The site on chloramphenicol phosphotransferase from Alphaproteobacteria posed a mixed chemical problem: aspartates and arginines lay among phenylalanines and aliphatic side chains, on a surface of helices, strands and loops. A binder had to cover the greasy parts without leaving charged or polar groups stripped of water and unpaired.

The target sequence: MGLIFLNGTTSAGKTSIARALQAQLVRPYCMTGIDDAFAMLPDRLHNNSEGFFFDRDERNLVRLNFGPVGLTCLKAHHRSVAAIARCGVDLICDEVIFTEELRRDWMEVLSGIETIFVGVHCSPEELDRREITRGDRVIGQARGQIDVVHAHMRYDIEVDSTDQSPAMLAREISVRLPASFSQATG

The starting design, a 67-residue minibinder: MLTREQFNKLYKAVRKEARKKGISSKAIFWLLMIINAASFGYEINEEAAKKQLKKFGLYDLYEKFKK

Predicted complex (target, then binder):
Amino acid sequence: MGLIFLNGTTSAGKTSIARALQAQLVRPYCMTGIDDAFAMLPDRLHNNSEGFFFDRDERNLVRLNFGPVGLTCLKAHHRSVAAIARCGVDLICDEVIFTEELRRDWMEVLSGIETIFVGVHCSPEELDRREITRGDRVIGQARGQIDVVHAHMRYDIEVDSTDQSPAMLAREISVRLPASFSQATG
Amino acid sequence: MLTREQFNKLYKAVRKEARKKGISSKAIFWLLMIINAASFGYEINEEAAKKQLKKFGLYDLYEKFKK
Repeated sequence: MGLIFLNGTTSAGKTSIARALQAQLVRPYCMTGIDDAFAMLPDRLHNNSEGFFFDRDERNLVRLNFGPVGLTCLKAHHRSVAAIARCGVDLICDEVIFTEELRRDWMEVLSGIETIFVGVHCSPEELDRREITRGDRVIGQARGQIDVVHAHMRYDIEVDSTDQSPAMLAREISVRLPASFSQATG
Repeated sequence: MLTREQFNKLYKAVRKEARKKGISSKAIFWLLMIINAASFGYEINEEAAKKQLKKFGLYDLYEKFKK
């Protein structure tokens, strides 16, 4: 079994790449991601100091923060991913690693699980354009994440979504995967 | 631009009405986060909020609290 971990800012194209990977890989890969963790919280904890809320960083960019319940739910999501993988399910994770604490928790939780870490990069200018064009995410968030989400990451594969389609990026990832991740099992 | 208090009223109304319309939990989350970000006074996020409210058939709530 294998875990393909896609990490990058919001609006970097990870969800579309994950869906393209599911469609292209011979083995059935299931998919989950950080939005599942956000969706688990009760509505009253959205925009709440106990759950998830936005403020501004020192550059006046929009920044997502986590209170105690929000952080607990994110870490619970990490453990649910590990549990799915330990059941023998092939998995693609659509993730944003917001803090060093969350990066360390991922590394601890995924210990002993064969994981391919994929860094999904996108230029700041293209992230800005996607936020404005799509309008279904907070504008100003992605640019502020670039320096944080990739910090201290050791990737097995890195791709750039600025000028390439999700289908092309999924193919690039697929051909670079170890055979144990892509070969049919029976 | 709505005031911060008007955005807070809009937020609560959108949360309630979006569930009634059967909009997915993931879509509701991001819509509410855009409204929350707009409450900080960023005009560009208010425009994003208006766009999404129109998409989901909830723009009448924006007009309601604009007054």

All structures and outcomes here were computed, and none was measured in an experiment. Every mutation was made in the binder.

The first variant had phenylalanine in place of Tyr42, a loop residue with no assignable contacts because the starting design could not be placed reliably on the target. Computationally, this binder compared favorably with the start and became the current lead. Phe42 rested against target Phe54, Asp55, Arg56 and Val138. A ring without a hydroxyl may have been easier to bury in this partly hydrophobic patch.

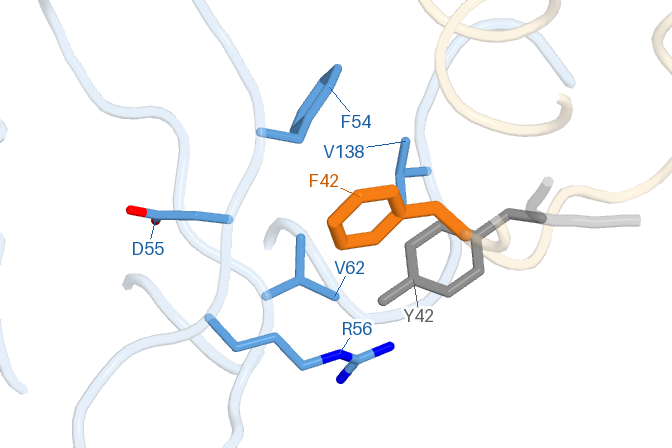
Phenylalanine (orange) in place of Tyr42 (gray, overlaid), with target Phe54, Asp55, Arg56 and Val138 in blue. Here and below, any dashes link polar atoms that lie close in one sampled model; the text follows the consensus of the predictions, so the two can differ.

Next came threonine in place of Ile34, which lay in helix 2 against target Asp136, Arg137 and Val138. Predicted affinity came out far behind the current lead. No dependable binding arrangement remained, suggesting that the interface at this stage relied on isoleucine's nonpolar bulk.

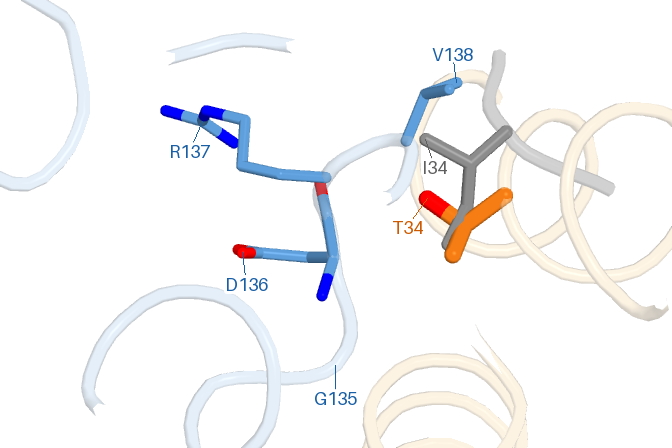
Threonine in place of Ile34, overlaid beside target Asp136, Arg137 and Val138.

Isoleucine in place of Ala49 enlarged a helix 3 residue that only grazed target Gly135. The variant was predicted to bind about equally well and was not kept. Ile49 still just brushed Gly135, which may explain the indifference, although some contacts shifted elsewhere.

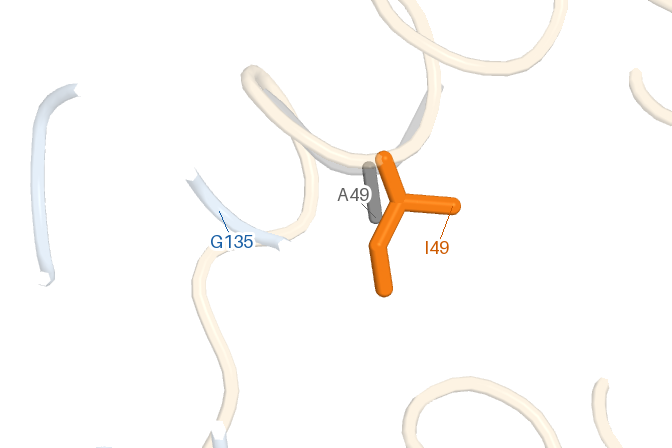
Isoleucine in place of Ala49, with target Gly135.

Methionine in place of Asn45 altered a loop residue that hydrogen-bonded to the backbone of target Ile132. In the model, this seemed to hurt binding badly, and the binder had no settled position. Methionine's side chain cannot donate a hydrogen bond, so an anchor was probably lost.

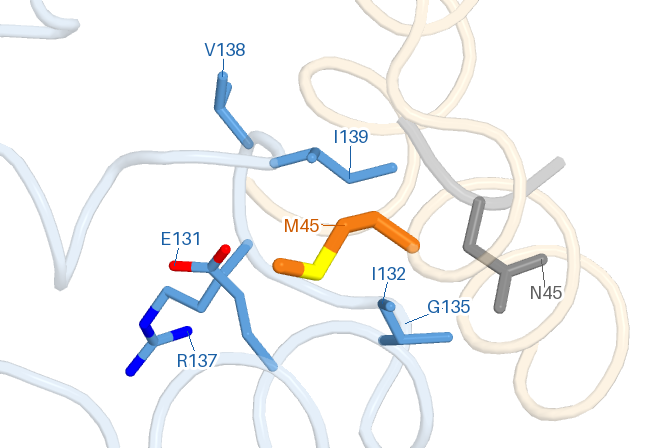
Methionine in place of Asn45, overlaid near target Ile132, Gly135 and Ile139.

One variant combined leucine in place of Tyr11, arginine in place of Glu43 and glycine in place of Ala49. Tyr11, in helix 1, skimmed target Asp43 and His46, as Ala49 did Gly135, while loop residue Glu43 leaned on target Ile139 and paired with it backbone to backbone. With these mutations in the sequence, expected affinity was much lower. The complex could not be modelled reliably, and no single mutation could be blamed.

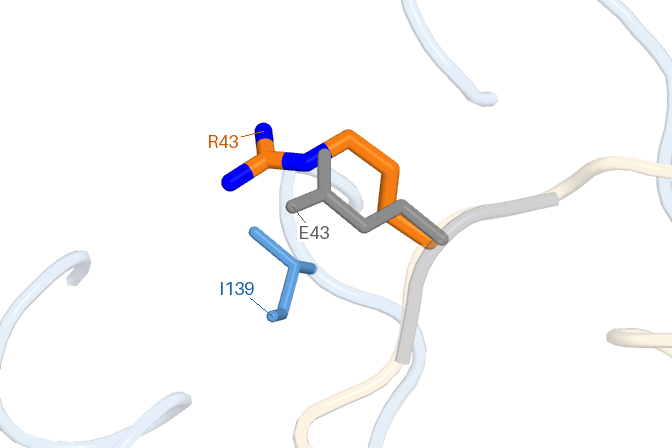
Arginine in place of Glu43, with target Ile139.

Helix 2 then received lysine in place of Ser25, threonine in place of Ile34 and leucine in place of Phe40. Of the old residues, only Ile34 had steady contacts, with target Asp136, Arg137 and Val138. In short, the prediction was much better binding, and all three entered the current lead.

Lys25 formed a salt bridge with target Asp43, hydrogen-bonded to the backbone of Ala39 and Leu41, and lay against Ala39 and His46. Thr34 hydrogen-bonded to the backbone of target Asp136 and Arg137, while Leu40 found no lasting partner. An ammonium group suits a cluster of carbonyls beside a carboxylate, so Lys25 may have supplied an anchor that threonine alone had lacked, though its contribution was not isolated.

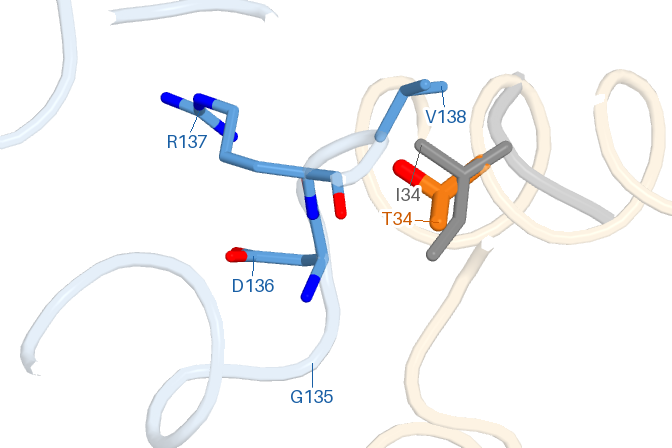
Threonine in place of Ile34, with target Gly135 through Val138.

The following variant carried phenylalanine in place of Tyr11, arginine in place of Lys25, glutamine in place of Leu31 and asparagine in place of Ala37. Tyr11 had touched target Asp43 and hydrogen-bonded to His46, beside the Lys25 network; Leu31 had met target Asp136, and Ala37 target Phe54. Computationally, it bound very unfavorably compared with the current lead. Arg25 kept the polar bonds but not the packing, Phe11 lost steady contact, and Asn37 gained a hydrogen bond to target Asn47. Losses around target His46 plausibly outweighed the gains.

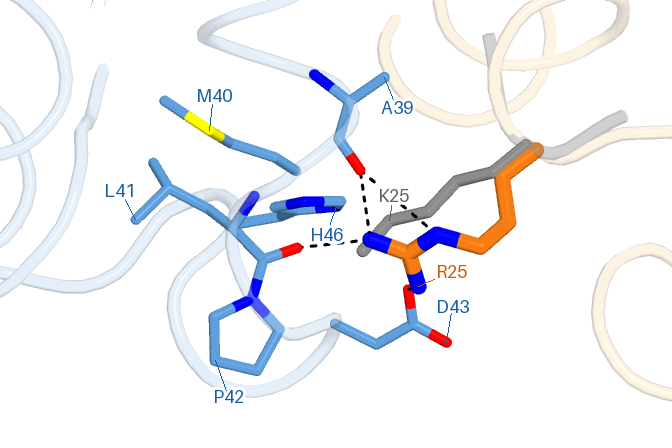
Arginine in place of Lys25, with target Ala39, Leu41, Asp43 and His46.

Another had proline in place of Tyr11, tyrosine in place of Ala37, valine in place of Leu40 and arginine in place of Gln52. Tyr11 and Ala37 had the partners just described, Leu40 had none, and Gln52, in helix 3, hydrogen-bonded to the backbone of target Arg134. Computed affinity fell far behind the current lead, with no trustworthy placement. Proline could have disrupted helix 1, or tyrosine crowded target Phe54.

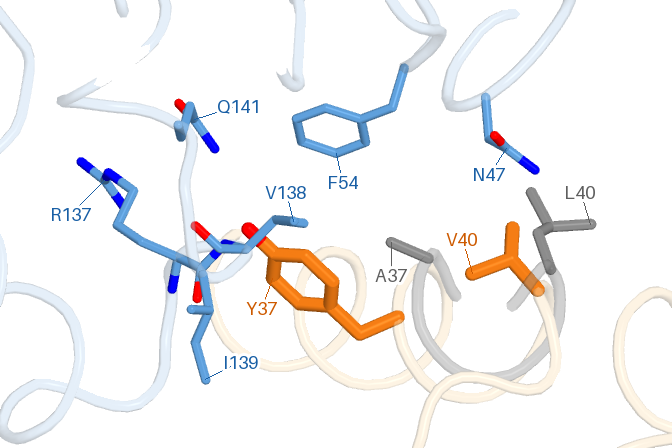
Tyrosine in place of Ala37 and valine in place of Leu40, overlaid near target Asn47, Phe54 and Val138.

Serine in place of Thr34 removed a methyl group from the residue bonded to the backbone of target Asp136 and Arg137. By prediction, this variant probably bound worse than the current lead. Ser34 still touched both residues but made no hydrogen bond to them, and binder Phe29 left target Asp35. Serine's more mobile hydroxyl may have been partly buried without a partner.

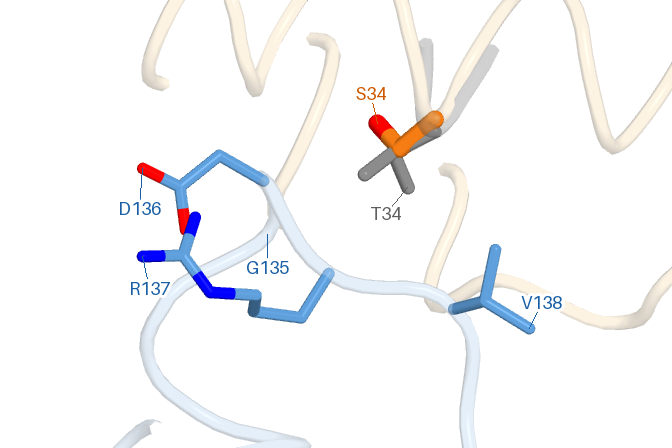
Serine in place of Thr34, with target Asp136 and Arg137.

Alanine in place of Leu31, lysine in place of Met33 and histidine in place of Glu43 came together. Leu31 had touched target Asp136, Glu43 had paired with target Ile139, and Met33 had nestled among target His46, Asn47, Phe52 and Phe54. The set seemed to hurt modelled binding severely, leaving no credible complex. A lysine charge among aromatic rings was a reasonable suspect, although untested alone.

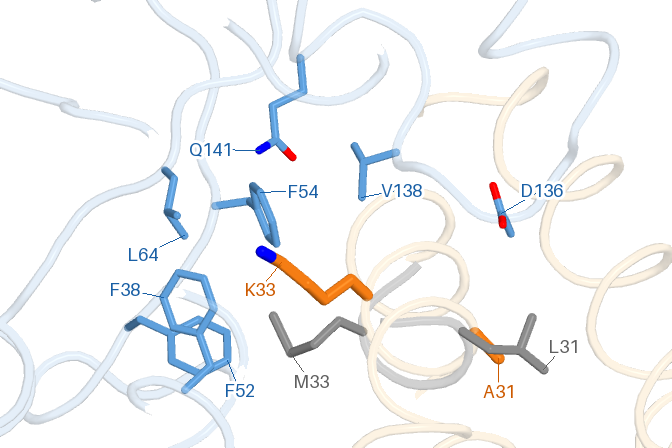
Lysine in place of Met33 and alanine in place of Leu31, with target Phe52, Phe54 and Asp136.

Helix 2 next took asparagine in place of Lys26, serine in place of Phe29 and isoleucine in place of Trp30. Lys26 had formed a salt bridge with target Asp36, and Phe29 had covered target Asp35, Phe38, His46 and Phe52. Trp30 had hydrogen-bonded to target Asp35 and pressed against Phe38, Leu64 and Arg137. Once these were changed, predicted affinity was far lower. The binder's position became uncertain, perhaps because aromatic packing and a charge pair disappeared together.

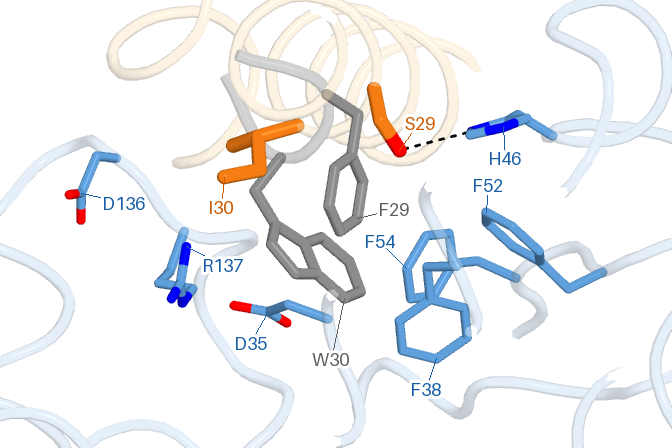
Isoleucine in place of Trp30 and serine in place of Phe29, with target Asp35, Phe38, His46 and Phe52.

Phenylalanine in place of Lys25, leucine in place of Phe29 and asparagine in place of Trp30 changed the same aromatic pair, plus the partner of target Asp43. The computed verdict, briefly, was much worse binding. Phe25 touched target Ala39 and His46 without polar bonds, Leu29 did not reach target His46 or Phe52, and Asn30 kept the hydrogen bond to target Asp35 but lost tryptophan's packing partners. That bond apparently could not offset the combined losses.

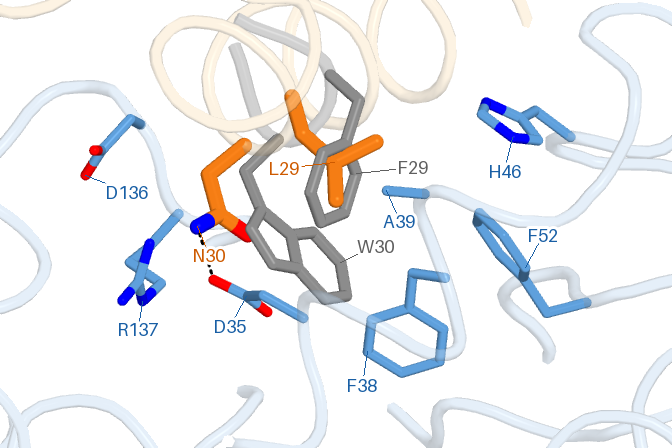
Asparagine in place of Trp30 and leucine in place of Phe29, with target Asp35, Phe38, Phe52 and Asp136.

A further variant had glutamate in place of Lys26, tyrosine in place of Ala37, leucine in place of Phe42 and glycine in place of Glu43. Their target partners had included, respectively, Asp36, Phe54, the patch around Phe54 and Val138, and Ile139. Computationally, it compared very poorly with the current lead and found no clear binding mode. Repulsion between Glu26 and target Asp36 was one possible cause, and crowding by Tyr37 another.

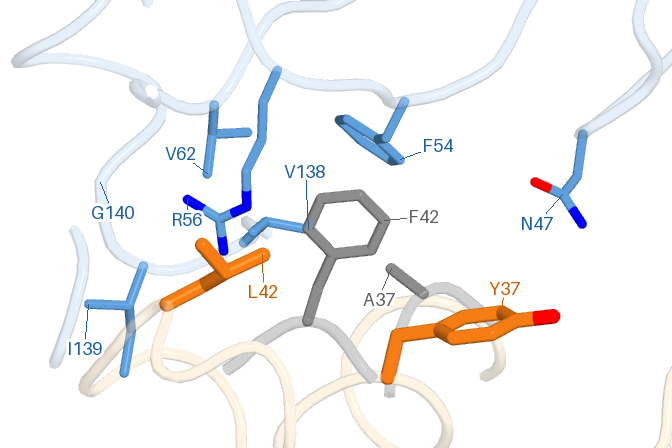
Leucine in place of Phe42 and tyrosine in place of Ala37, overlaid near target Phe54, Arg56 and Val138.

Lysine in place of Arg4 was combined with glycine in place of Asn36, glycine in place of Ala48 and isoleucine in place of Ala49. Arg4, in helix 1, had no steady partner; Asn36, in helix 2, hydrogen-bonded to target Asn47; and both alanines brushed the region around target Gly135. Predicted affinity came out ahead, and this variant became the current lead.

The new residues made at most glancing contact. Elsewhere, binder Leu40 settled against target Asn47 and binder Gln52 against target Asp136, while binder Phe29 and Asn45 lost some packing. Smaller side chains may have let the binder reseat, but the contacts gave no clear explanation.

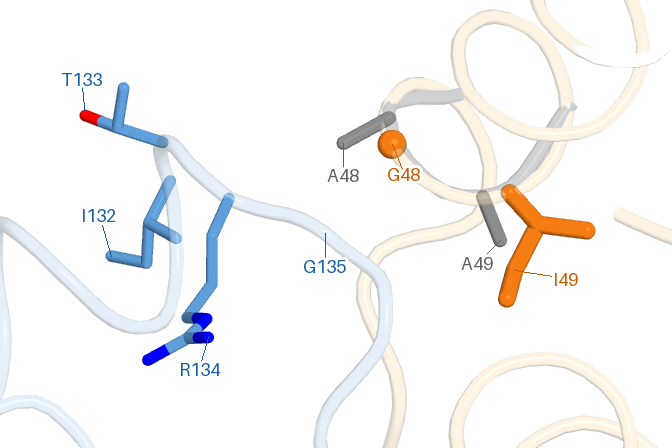
Glycine in place of Ala48 and isoleucine in place of Ala49, with target Ile132 through Gly135.

Lysine in place of Arg15 kept the charge of a helix 1 residue that formed a salt bridge with target Asp43. The variant probably bound worse, according to the model. Lys15 touched Asp43 without the bridge, which binder Arg19 picked up, and binder Lys25, Met33 and Leu40 each lost an interaction. Arginine's reach at position 15 may have kept the wider interface aligned.

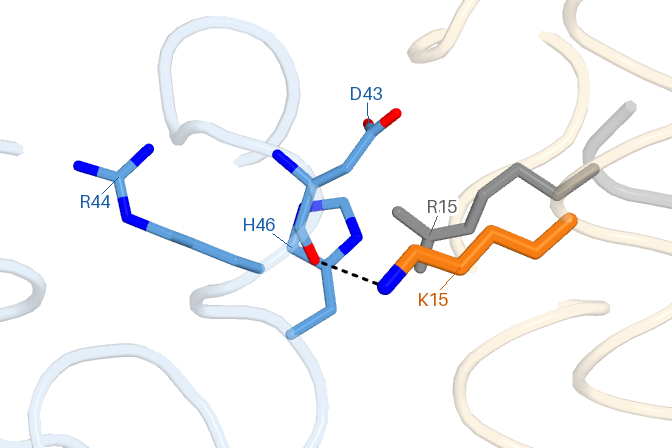
Lysine in place of Arg15, with target Asp43, Arg44 and His46.

Alanine in place of Thr34 shortened a residue that now hydrogen-bonded to the backbone of target Asp136 and also touched Arg137. It seemed not to matter for predicted binding, and threonine stayed. Ala34 lay against both residues without the bond, which was evidently dispensable in this lead. Serine's earlier penalty might therefore have reflected an unpaired hydroxyl more than a missing bond.

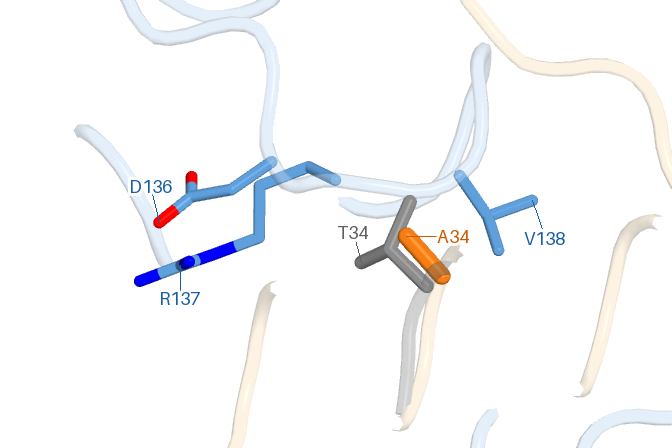
Alanine in place of Thr34, with target Asp136, Arg137 and Val138.

Arginine in place of Lys25 was joined by tyrosine in place of Leu31, methionine in place of Phe42 and leucine in place of Glu43. Lys25 had engaged target Ala39, Leu41 and Asp43; Leu31 had grazed target Asp136; Phe42 had covered target Phe54, Asp55 and Val138; and Glu43 had paired with target Ile139. With these mutations, expected affinity was much lower. Most contacts survived, although packing was lost at target Ala39, Asp36 and Asn47. Such modest changes did not explain so large a drop.

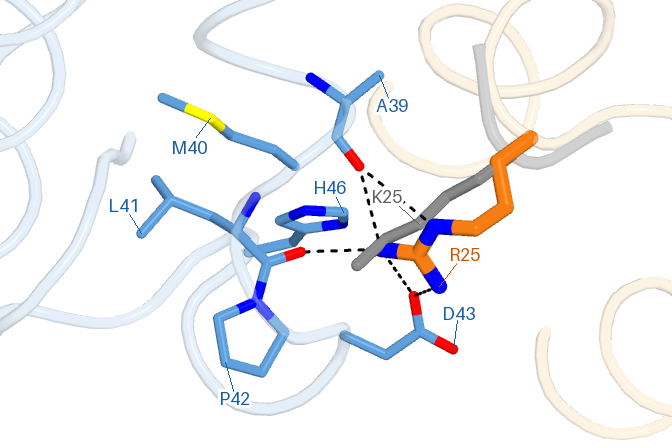
Arginine in place of Lys25, with target Ala39, Leu41 and Asp43.

The best design overall, predicted to bind far better than the start, carried the new residues Lys4, Lys25, Thr34, Gly36, Leu40, Phe42, Gly48 and Ile49: MLTKEQFNKLYKAVRKEARKKGISKKAIFWLLMTIGAASLGFEINEEGIKKQLKKFGLYDLYEKFKK

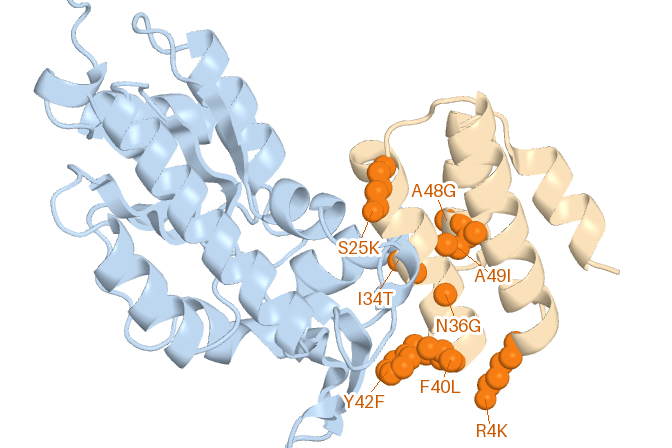
The final complex, with the target pale blue, the binder pale orange and side chains differing from the start as orange spheres.

The predictions favored a hydrophobic face on helix 2, supported by positive charges. Binder Phe29, Trp30 and Met33 together covered target Phe38, His46, Phe52 and Phe54, with a small Ala37 alongside. Binder Arg15 and Lys25 paired with target Asp43, and binder Lys26 with target Asp36. Beyond the helix, the models preferred phenylalanine at binder position 42 and showed hydrogen bonds to the target backbone from Asn45, Gln52 and the main chain of Glu43. Position 34 accepted threonine or alanine in later leads that carried Lys25.

Single mutations argued computationally against lysine at binder position 15, serine at 34 and methionine at 45. With less certainty, because they came in combinations, the predictions also disfavored replacing Lys25, shrinking Phe29 or Trp30, and putting an acid at 26, a charge at 33 or bulk at 37.